# Swapping residues in a nanobody against a Thermotogae DUF3795 protein

The nanobody covered a surface made of the target's N-terminal loop, a middle stretch carrying acidic side chains, and a partly hydrophobic helix near the C-terminus. The target was a DUF3795 domain-containing protein from Thermotogae, possibly a single domain of it. All structures and outcomes here were predicted by a model, and none was measured.

Target sequence: MDWVSSLRGYCGIDCGECNAYKATVNKDNALKAKTAAKWNEQLGTNMKPEELTCLGCKSNVNIRYCSECHIKACNETKGTEICSDCDSYPCDQITDFLKHMPEVKALLDQLYDIRKRFSK

Starting nanobody: QVQLQESGGGLVQAGGSLRLSCAASERSFSIYYLGWFRQGPGKEREFAAAITARVGRTYYADSVKGRFTISRDNDKNTVYLQMNSLKPDDTAVYYCAALDVRGYGGDRDYKIEWYWGQGTQVTVSS

Predicted starting complex, target first:
């Protein structure tokens, strides 16, 4: 295990607190099933419980929506660790992505303020 | 509760070089930046260099750009500061630092905290 590894996703969400991650690392099939049902209802998806195997968006084992995630793709292309490292932060993509999670947006804003002090 | 230990400080003539090391005693998945700050005589602690924990982007204060290089060795849980072309104004206690980000949001507050080493003295004589 690497002390520089991070479970915080490119979008600022802590993957370690995600129910897909927790169900995967704890081998909790009931939690996988509950989480799949909840996400399908809220997001209009048709995921099966076995499709929720995830070790974080920065890992090699993640859900299919991570392979389609524009936030992940943008960060990987730019070589940034999190959206607050981007010179264009805040942008419409991350603002819209986090519109229902204002606490995560506030975290990114604080990290952006910290990083801005590095470059000056 | 990461603990940071610096080493490699000392006395050096102007124009010389030193390499500082900082070892972490424990691993943490929540560290986002690793860096070095310094405090000269009669001055406040100031930023010198930082590196992102995973992808390795680097940042430098204007006063050290081109002379200092920050790097890391993930296998040893160690961050380094290579200091070249040292000047008397570089005389300071150098502190290793780690920016820790914990929490998720919602009903649980997140925390953004710097953790500090004990410091290592660098003295540059003319």
């Amino acid at each position: 295990m690497d002390w520089v590894s991070s479970l915080r996703g490119y979008c600022g969400i802590d993957c370690g607190e995600c129910n897909a991650y927790k169900a995967t690392v704890n081998k909790d099939n009931a939690l996988k099933a509950k989480t799949a049902a909840k996400w399908n209802e809220q997001l209009g998806t048709n995921m099966k419980p076995e499709e929720l195997t995830c070790l974080g968006c920065k890992s090699n084992v993640n859900i299919r929506y991570c392979s389609e995630c524009h936030i992940k793709a943008c960060n990987e292309t730019k070589g940034t660790e999190i959206c607050s490292d981007c010179d264009s932060y805040p942008c419409d993509q991350i603002t819209d992505f986090l519109k229902h999670m204002p606490e995560v947006k506030a975290l990114l804003d604080q990290l952006y303020d910290i990083r801005k002090r590095f470059s000056k | 509760q990461v603990q940071l230990q610096e080493s490699g400080g000392g006395l050096v003539q102007a124009g010389g070089s030193l390499r500082l090391s900082c070892a972490a005693s424990e691993r943490s998945f929540s560290i986002y930046y690793l860096g070095w700050f310094r405090q000269g005589p009669g001055k406040e602690r100031e930023f010198a260099a930082a590196i992102t924990a995973r992808v390795g982007r680097t940042y430098y204060a204007d006063s050290v750009k081109g002379r200092f290089t920050i790097s890391r060795d993930n296998d040893k849980n160690t961050v380094y500061l290579q200091m070249n072309s040292l000047k008397p104004d570089d005389t300071a206690v150098y502190y290793c630092a780690a920016l820790d980000v914990r929490g998720y949001g919602g009903d649980r507050d997140y925390k953004i905290e710097w953790y500090w080493g004990q410091g290592t003295q660098v003295t540059v004589s003319s």

Numbering is sequential along each chain rather than by an antibody scheme. Swaps were always in the nanobody, and each variant was compared with its parent, the best design at that point.

## F29S and Y110G

F29 in CDR1 rested on target M1, while Y110 in CDR3 lay against target A106, L107 and Q110, hydrogen bonding to the last. Predicted affinity increased greatly, and this variant became the parent.

S29 packed on target S5 and bonded to it through its backbone, whereas G110 made no lasting contact. Shedding bulky rings may have let the loops settle better, though neither swap was tested alone.

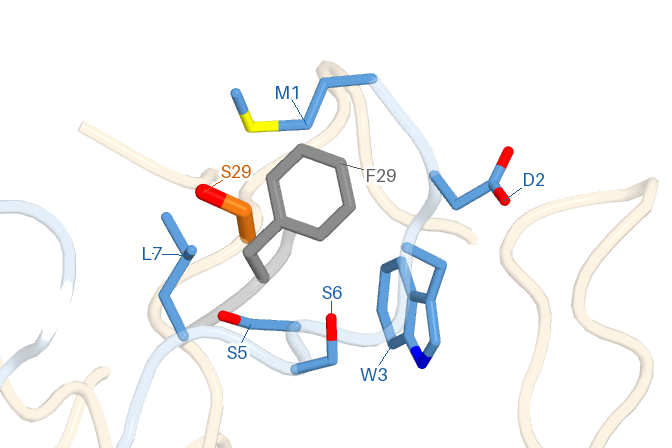
F29S near target M1, S5 and S6, with the old side chain gray, the new one orange and target residues blue. Only one of the repeated predictions is pictured each time, with dashes for its possible hydrogen bonds; the text counts only contacts that most of the models share.

## S29Y and G106E

S29 held target S5, and CDR3's G106 only grazed target E17. The pair was predicted to be tolerated, so the parent stayed.

Y29 made a backbone hydrogen bond with target S6. E106 bonded to target N19 and W39 and formed a salt bridge with K38. Losing the bridge from nanobody R54 to target E81 may have offset these gains.

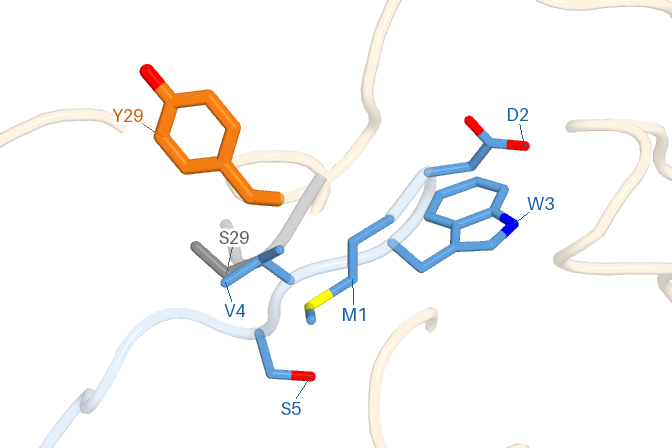
S29Y beside target M1 through S5.

## S29F and G110P

S29 bonded to target S5, while G110 had no stable partner. Predicted affinity decreased.

F29 scarcely reached target S5 and S6, although P110 packed on target E103 and L107. The lost backbone bond or proline's rigidity could have been responsible.

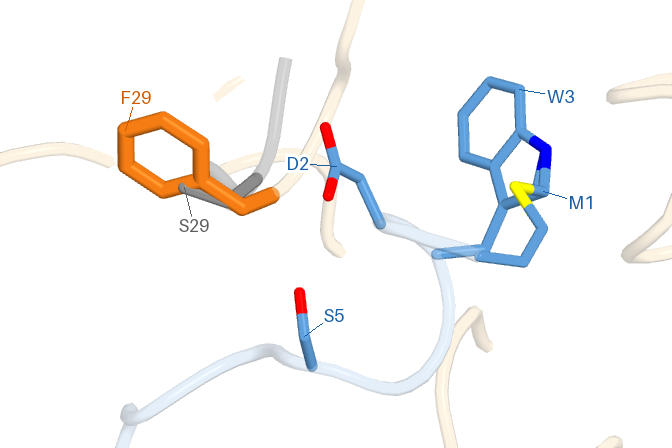
S29F with target M1, D2, W3 and S5.

## Y32V and G105S

Y32 in CDR1 leaned on target L111, and G105 in CDR3 brushed target I13, M101, E103 and V104. These swaps were predicted to be advantageous and were carried forward in a new parent.

The pose shifted. V32 made little contact, while S105 packed on target A106 and hydrogen bonded to Q110. Nanobody S28 and S29 gained backbone bonds with target S5 and L7, so closer strand-like pairing plausibly helped.

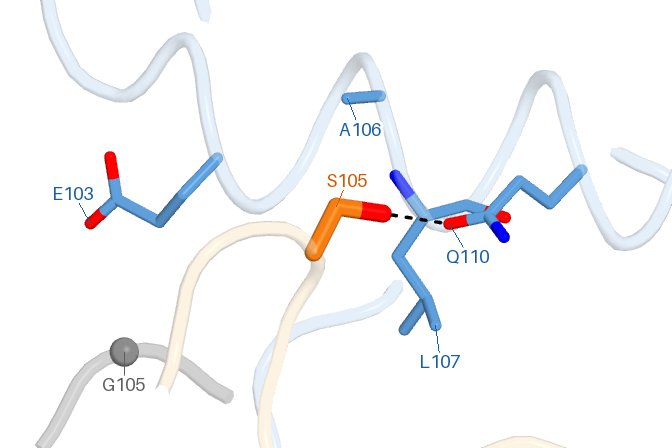
G105S near target A106, L107 and Q110, with the old binder laid onto the new pose.

## S105T and I112L

S105 engaged target A106 and Q110, and CDR3's I112 sat against target L107, Q110 and L111. Predicted affinity was essentially unchanged, and the parent remained.

T105 moved to target E17, and L112 kept only Q110. Nanobody Y104 picked up target L107 and Q110, perhaps compensating.

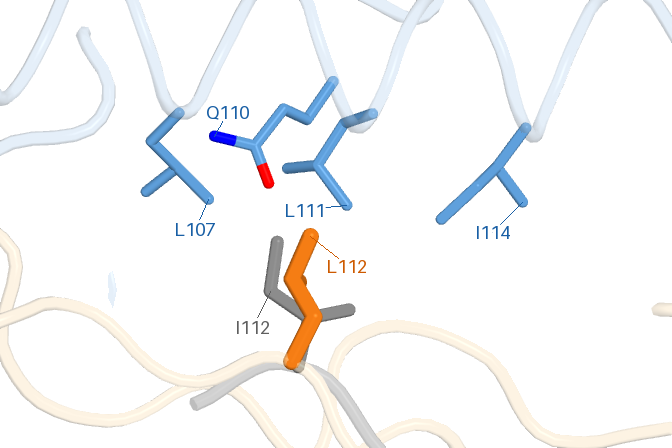
I112L beside target L107, Q110, L111 and I114.

## V55Y and S105V

V55 in CDR2 covered target G79, T80 and E81, with a backbone bond to E81, while S105 bonded to target Q110. The combination was predicted to be damaging.

Y55 kept those contacts and added a hydrogen bond to target Y10. V105 packed on target A106 and L107 but had no hydroxyl for Q110. Nanobody R57 also released target K78 and T80, so lost polar contacts may have outweighed the additions.

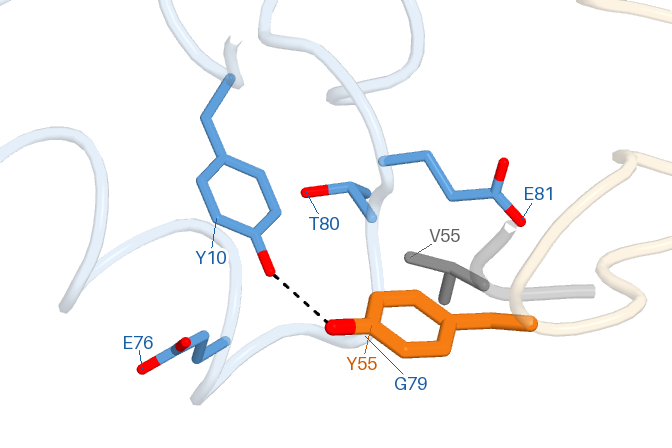
V55Y among target Y10, G79, T80 and E81.

## S28L and G103T

S28 in CDR1 paired backbone to backbone with target W3 and S5, and the backbone of CDR3's G103 bonded to target R8. Predicted affinity fell.

L28 packed on W3 and kept that bond but lost S5, while T103 had no persistent contact. Position 103 may need glycine's flexibility or small size to reach R8.

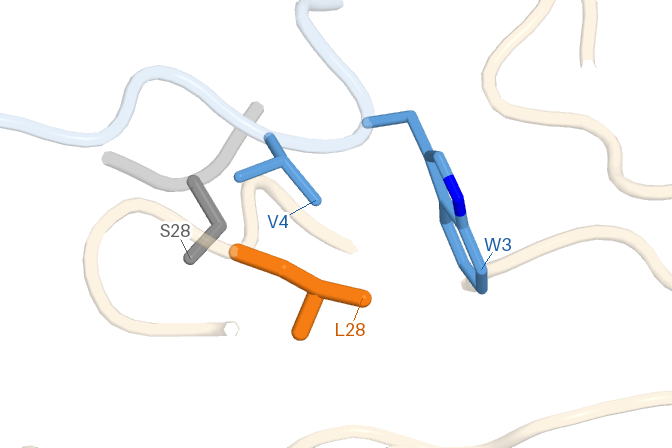
S28L next to target W3 and V4.

## S28N and Y104F

S28 paired with target W3 and S5. Y104 in CDR3 lay across target I13, D14, E103 and V104 and bonded to the D14 backbone. The model predicted that both changes together were tolerated, and the parent was kept.

N28 hardly touched W3, and F104, lacking the hydroxyl, packed on target E103 and L107. Neither original set of hydrogen bonds appeared essential.

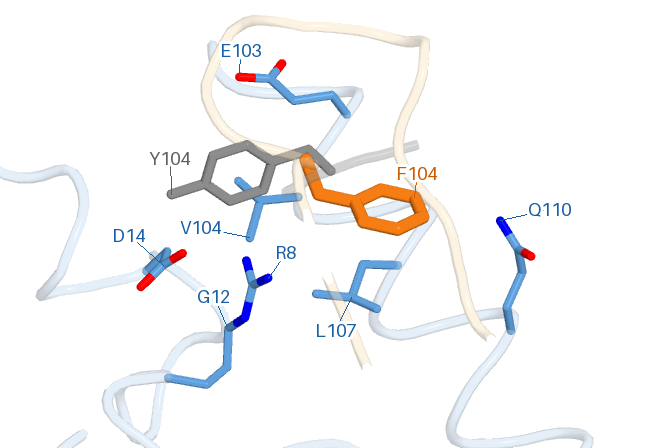
Y104F with target D14, E103, V104 and L107.

## V55G and D109P

V55 rested on target G79 through E81, whereas D109 in CDR3 had no regular partner. Predicted affinity held about level, leaving the parent in place.

G55 lost the packing but kept its backbone bond to E81, and the backbones of nanobody A53 and G56 joined in. P109 stayed out of contact. This turn seemed to depend mainly on its backbone.

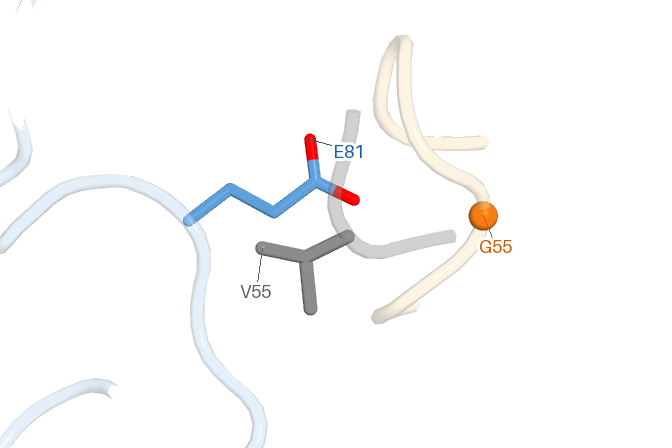
V55G at target E81, with the old binder laid onto the new pose.

## R57I and R102E

R57 in CDR2 bonded to the backbone of target K78 and packed on T80, while R102 in CDR3 merely skimmed target R8. A decrease in predicted affinity followed.

I57 only grazed target G79 through E81, and E102 remained marginal at R8. Isoleucine cannot replace arginine's side-chain hydrogen bond, a likely cost, though the charge reversal could also have mattered.

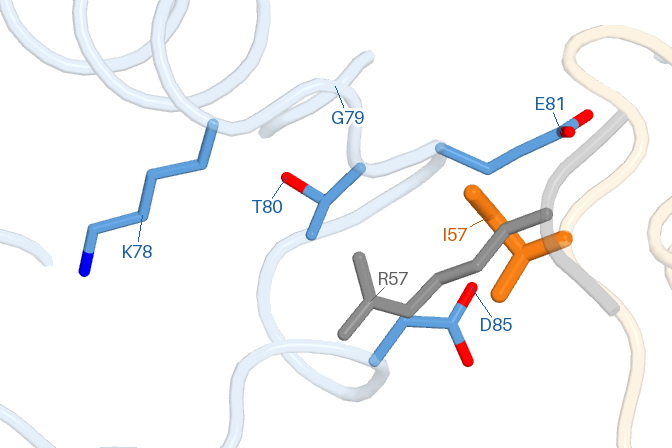
R57I near target K78, T80 and E81.

## S28V and G103K

The backbone of S28 held target W3 and S5, and that of G103 held target R8. This variant was predicted to be damaging.

V28 made only glancing contact, K103 made nothing lasting, and nanobody S29 lost target L7. Since S28N had been tolerated, suspicion fell more on replacing G103, though that swap was never isolated.

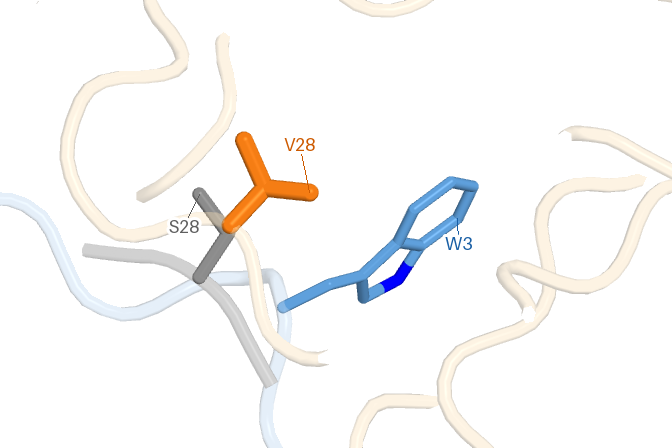
S28V beside target W3.

## I31Y and T52N

I31 in CDR1 packed on target V4 and paired with the S5 backbone, while T52 in CDR2 hydrogen bonded to target E81. Predicted affinity went down.

Y31 kept a bond to S5 but packed on target W3 instead, and nanobody L34 lost V4 too. N52 still touched E81 but bonded to target D85. Uncovering V4 or losing the E81 bond may explain the decrease.

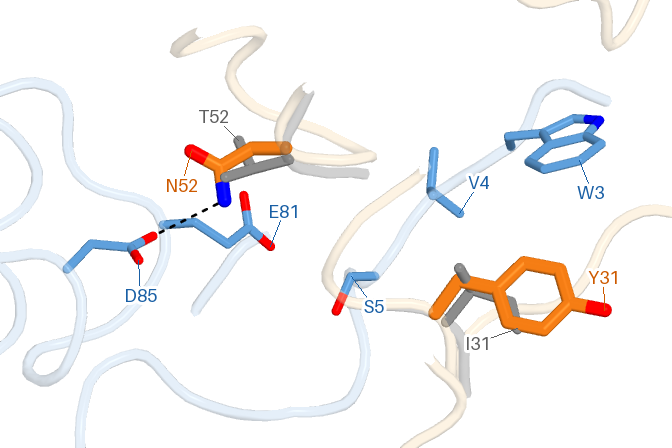
I31Y and T52N with target W3, V4, S5, E81 and D85.

## R54F and Y104L

R54 in CDR2 packed on target K58, bonded to its backbone, and used its own backbone to bind target E81. Y104 spanned target I13, D14, E103 and V104. Predicted affinity barely moved, so the parent stood.

F54 retained the K58 packing and the E81 bond, while L104 made only faint contact. Apparently neither the positive charge at 54 nor the ring at 104 was required.

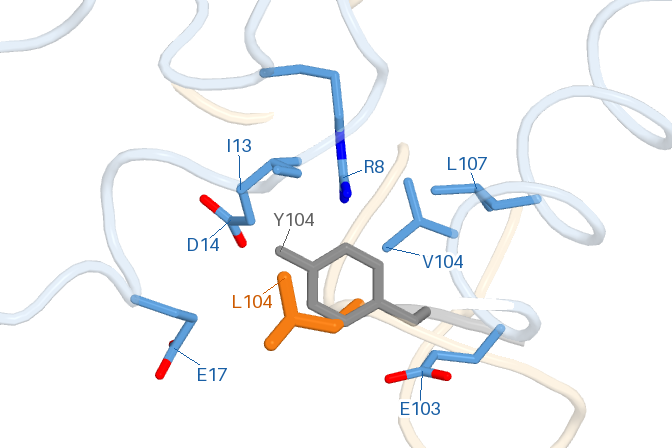
Y104L near target R8, D14, E103 and V104.

## Y33M and R54E

Y33 in CDR1 hydrogen bonded to target D85 and packed on D85, R115 and F118, while R54 engaged target K58 and E81. The swaps were predicted to be severely damaging.

No reliable pose emerged, so contacts could not explain the result. Methionine lacks tyrosine's ring and hydroxyl, and glutamate might have been repelled by target E81.

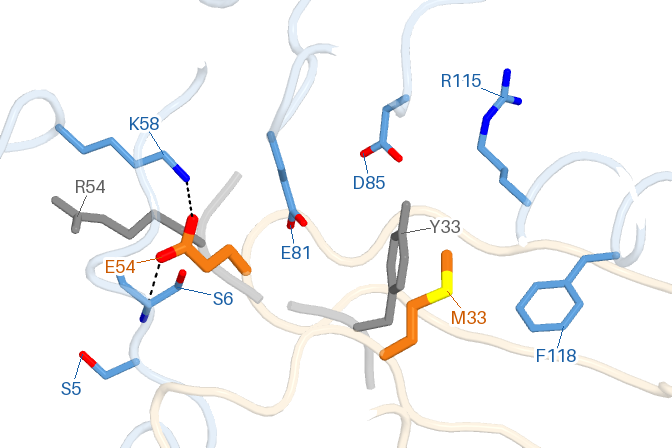
Y33M and R54E with target K58, E81, D85, R115 and F118.

## Y33F and Y104P

Y33 linked target D85, R115 and F118, and Y104 covered target I13, D14, E103 and V104. Predicted affinity decreased sharply.

The pose changed, and F33 kept only F118. P104 paired with the D14 backbone and packed on target E103, V104 and L107, but nanobody S28 and S29 lost their bonds to target S5 and L7. Losing the Y33 hydroxyl was a plausible cause, although proline may also have reshaped CDR3.

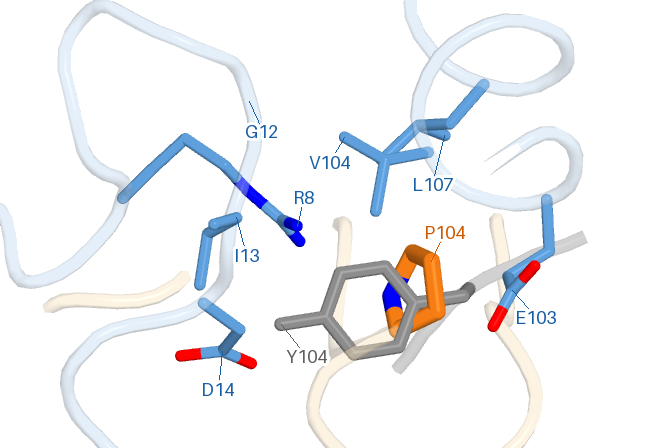
Y104P among target D14, E103, V104 and L107.

## What this target wants from a binder

The best design carried F29S, Y32V, G105S and Y110G. Its predicted affinity was far above that of the start, and its interface was modelled confidently.

Final nanobody: QVQLQESGGGLVQAGGSLRLSCAASERSSSIVYLGWFRQGPGKEREFAAAITARVGRTYYADSVKGRFTISRDNDKNTVYLQMNSLKPDDTAVYYCAALDVRGYSGDRDGKIEWYWGQGTQVTVSS

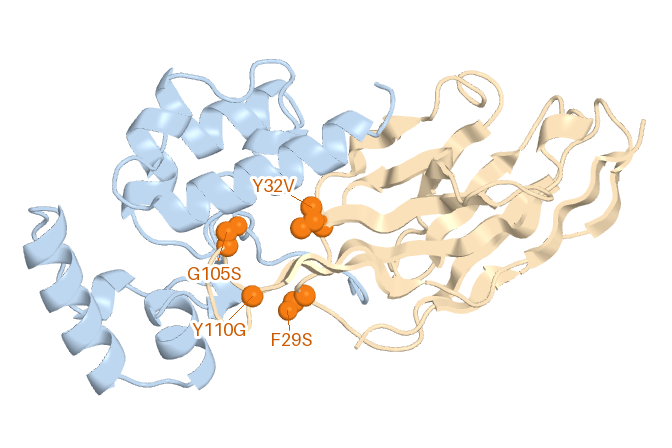
The final complex, with the target pale blue, the binder pale orange and side chains that differ from the start as orange spheres.

The predictions favored backbone pairing between CDR1 and target W3, S5 and L7, with serines at 28 and 29 and an aliphatic I31 on target V4. They favored tyrosine at 33, its hydroxyl reaching target D85, and nanobody F47, Y59 and W114 around target F118. CDR2 held target E81 through the T52 hydroxyl and the backbone at 54 and 55, while R57 reached the K78 backbone.

In CDR3, the preferred pattern was glycine at 103 against target R8, a small hydroxyl-bearing residue at 105, and hydrophobic L99, V101 and I112 along target L107, L111 and I114. Positions 54, 55, 104 and 109 each accepted some substitution.

Because swaps came in pairs, individual blame remained uncertain. Still, the predictions argued against replacing Y33 or G103, making 57 hydrophobic, or putting an acid at 54. Added contacts alone did not ensure higher predicted affinity.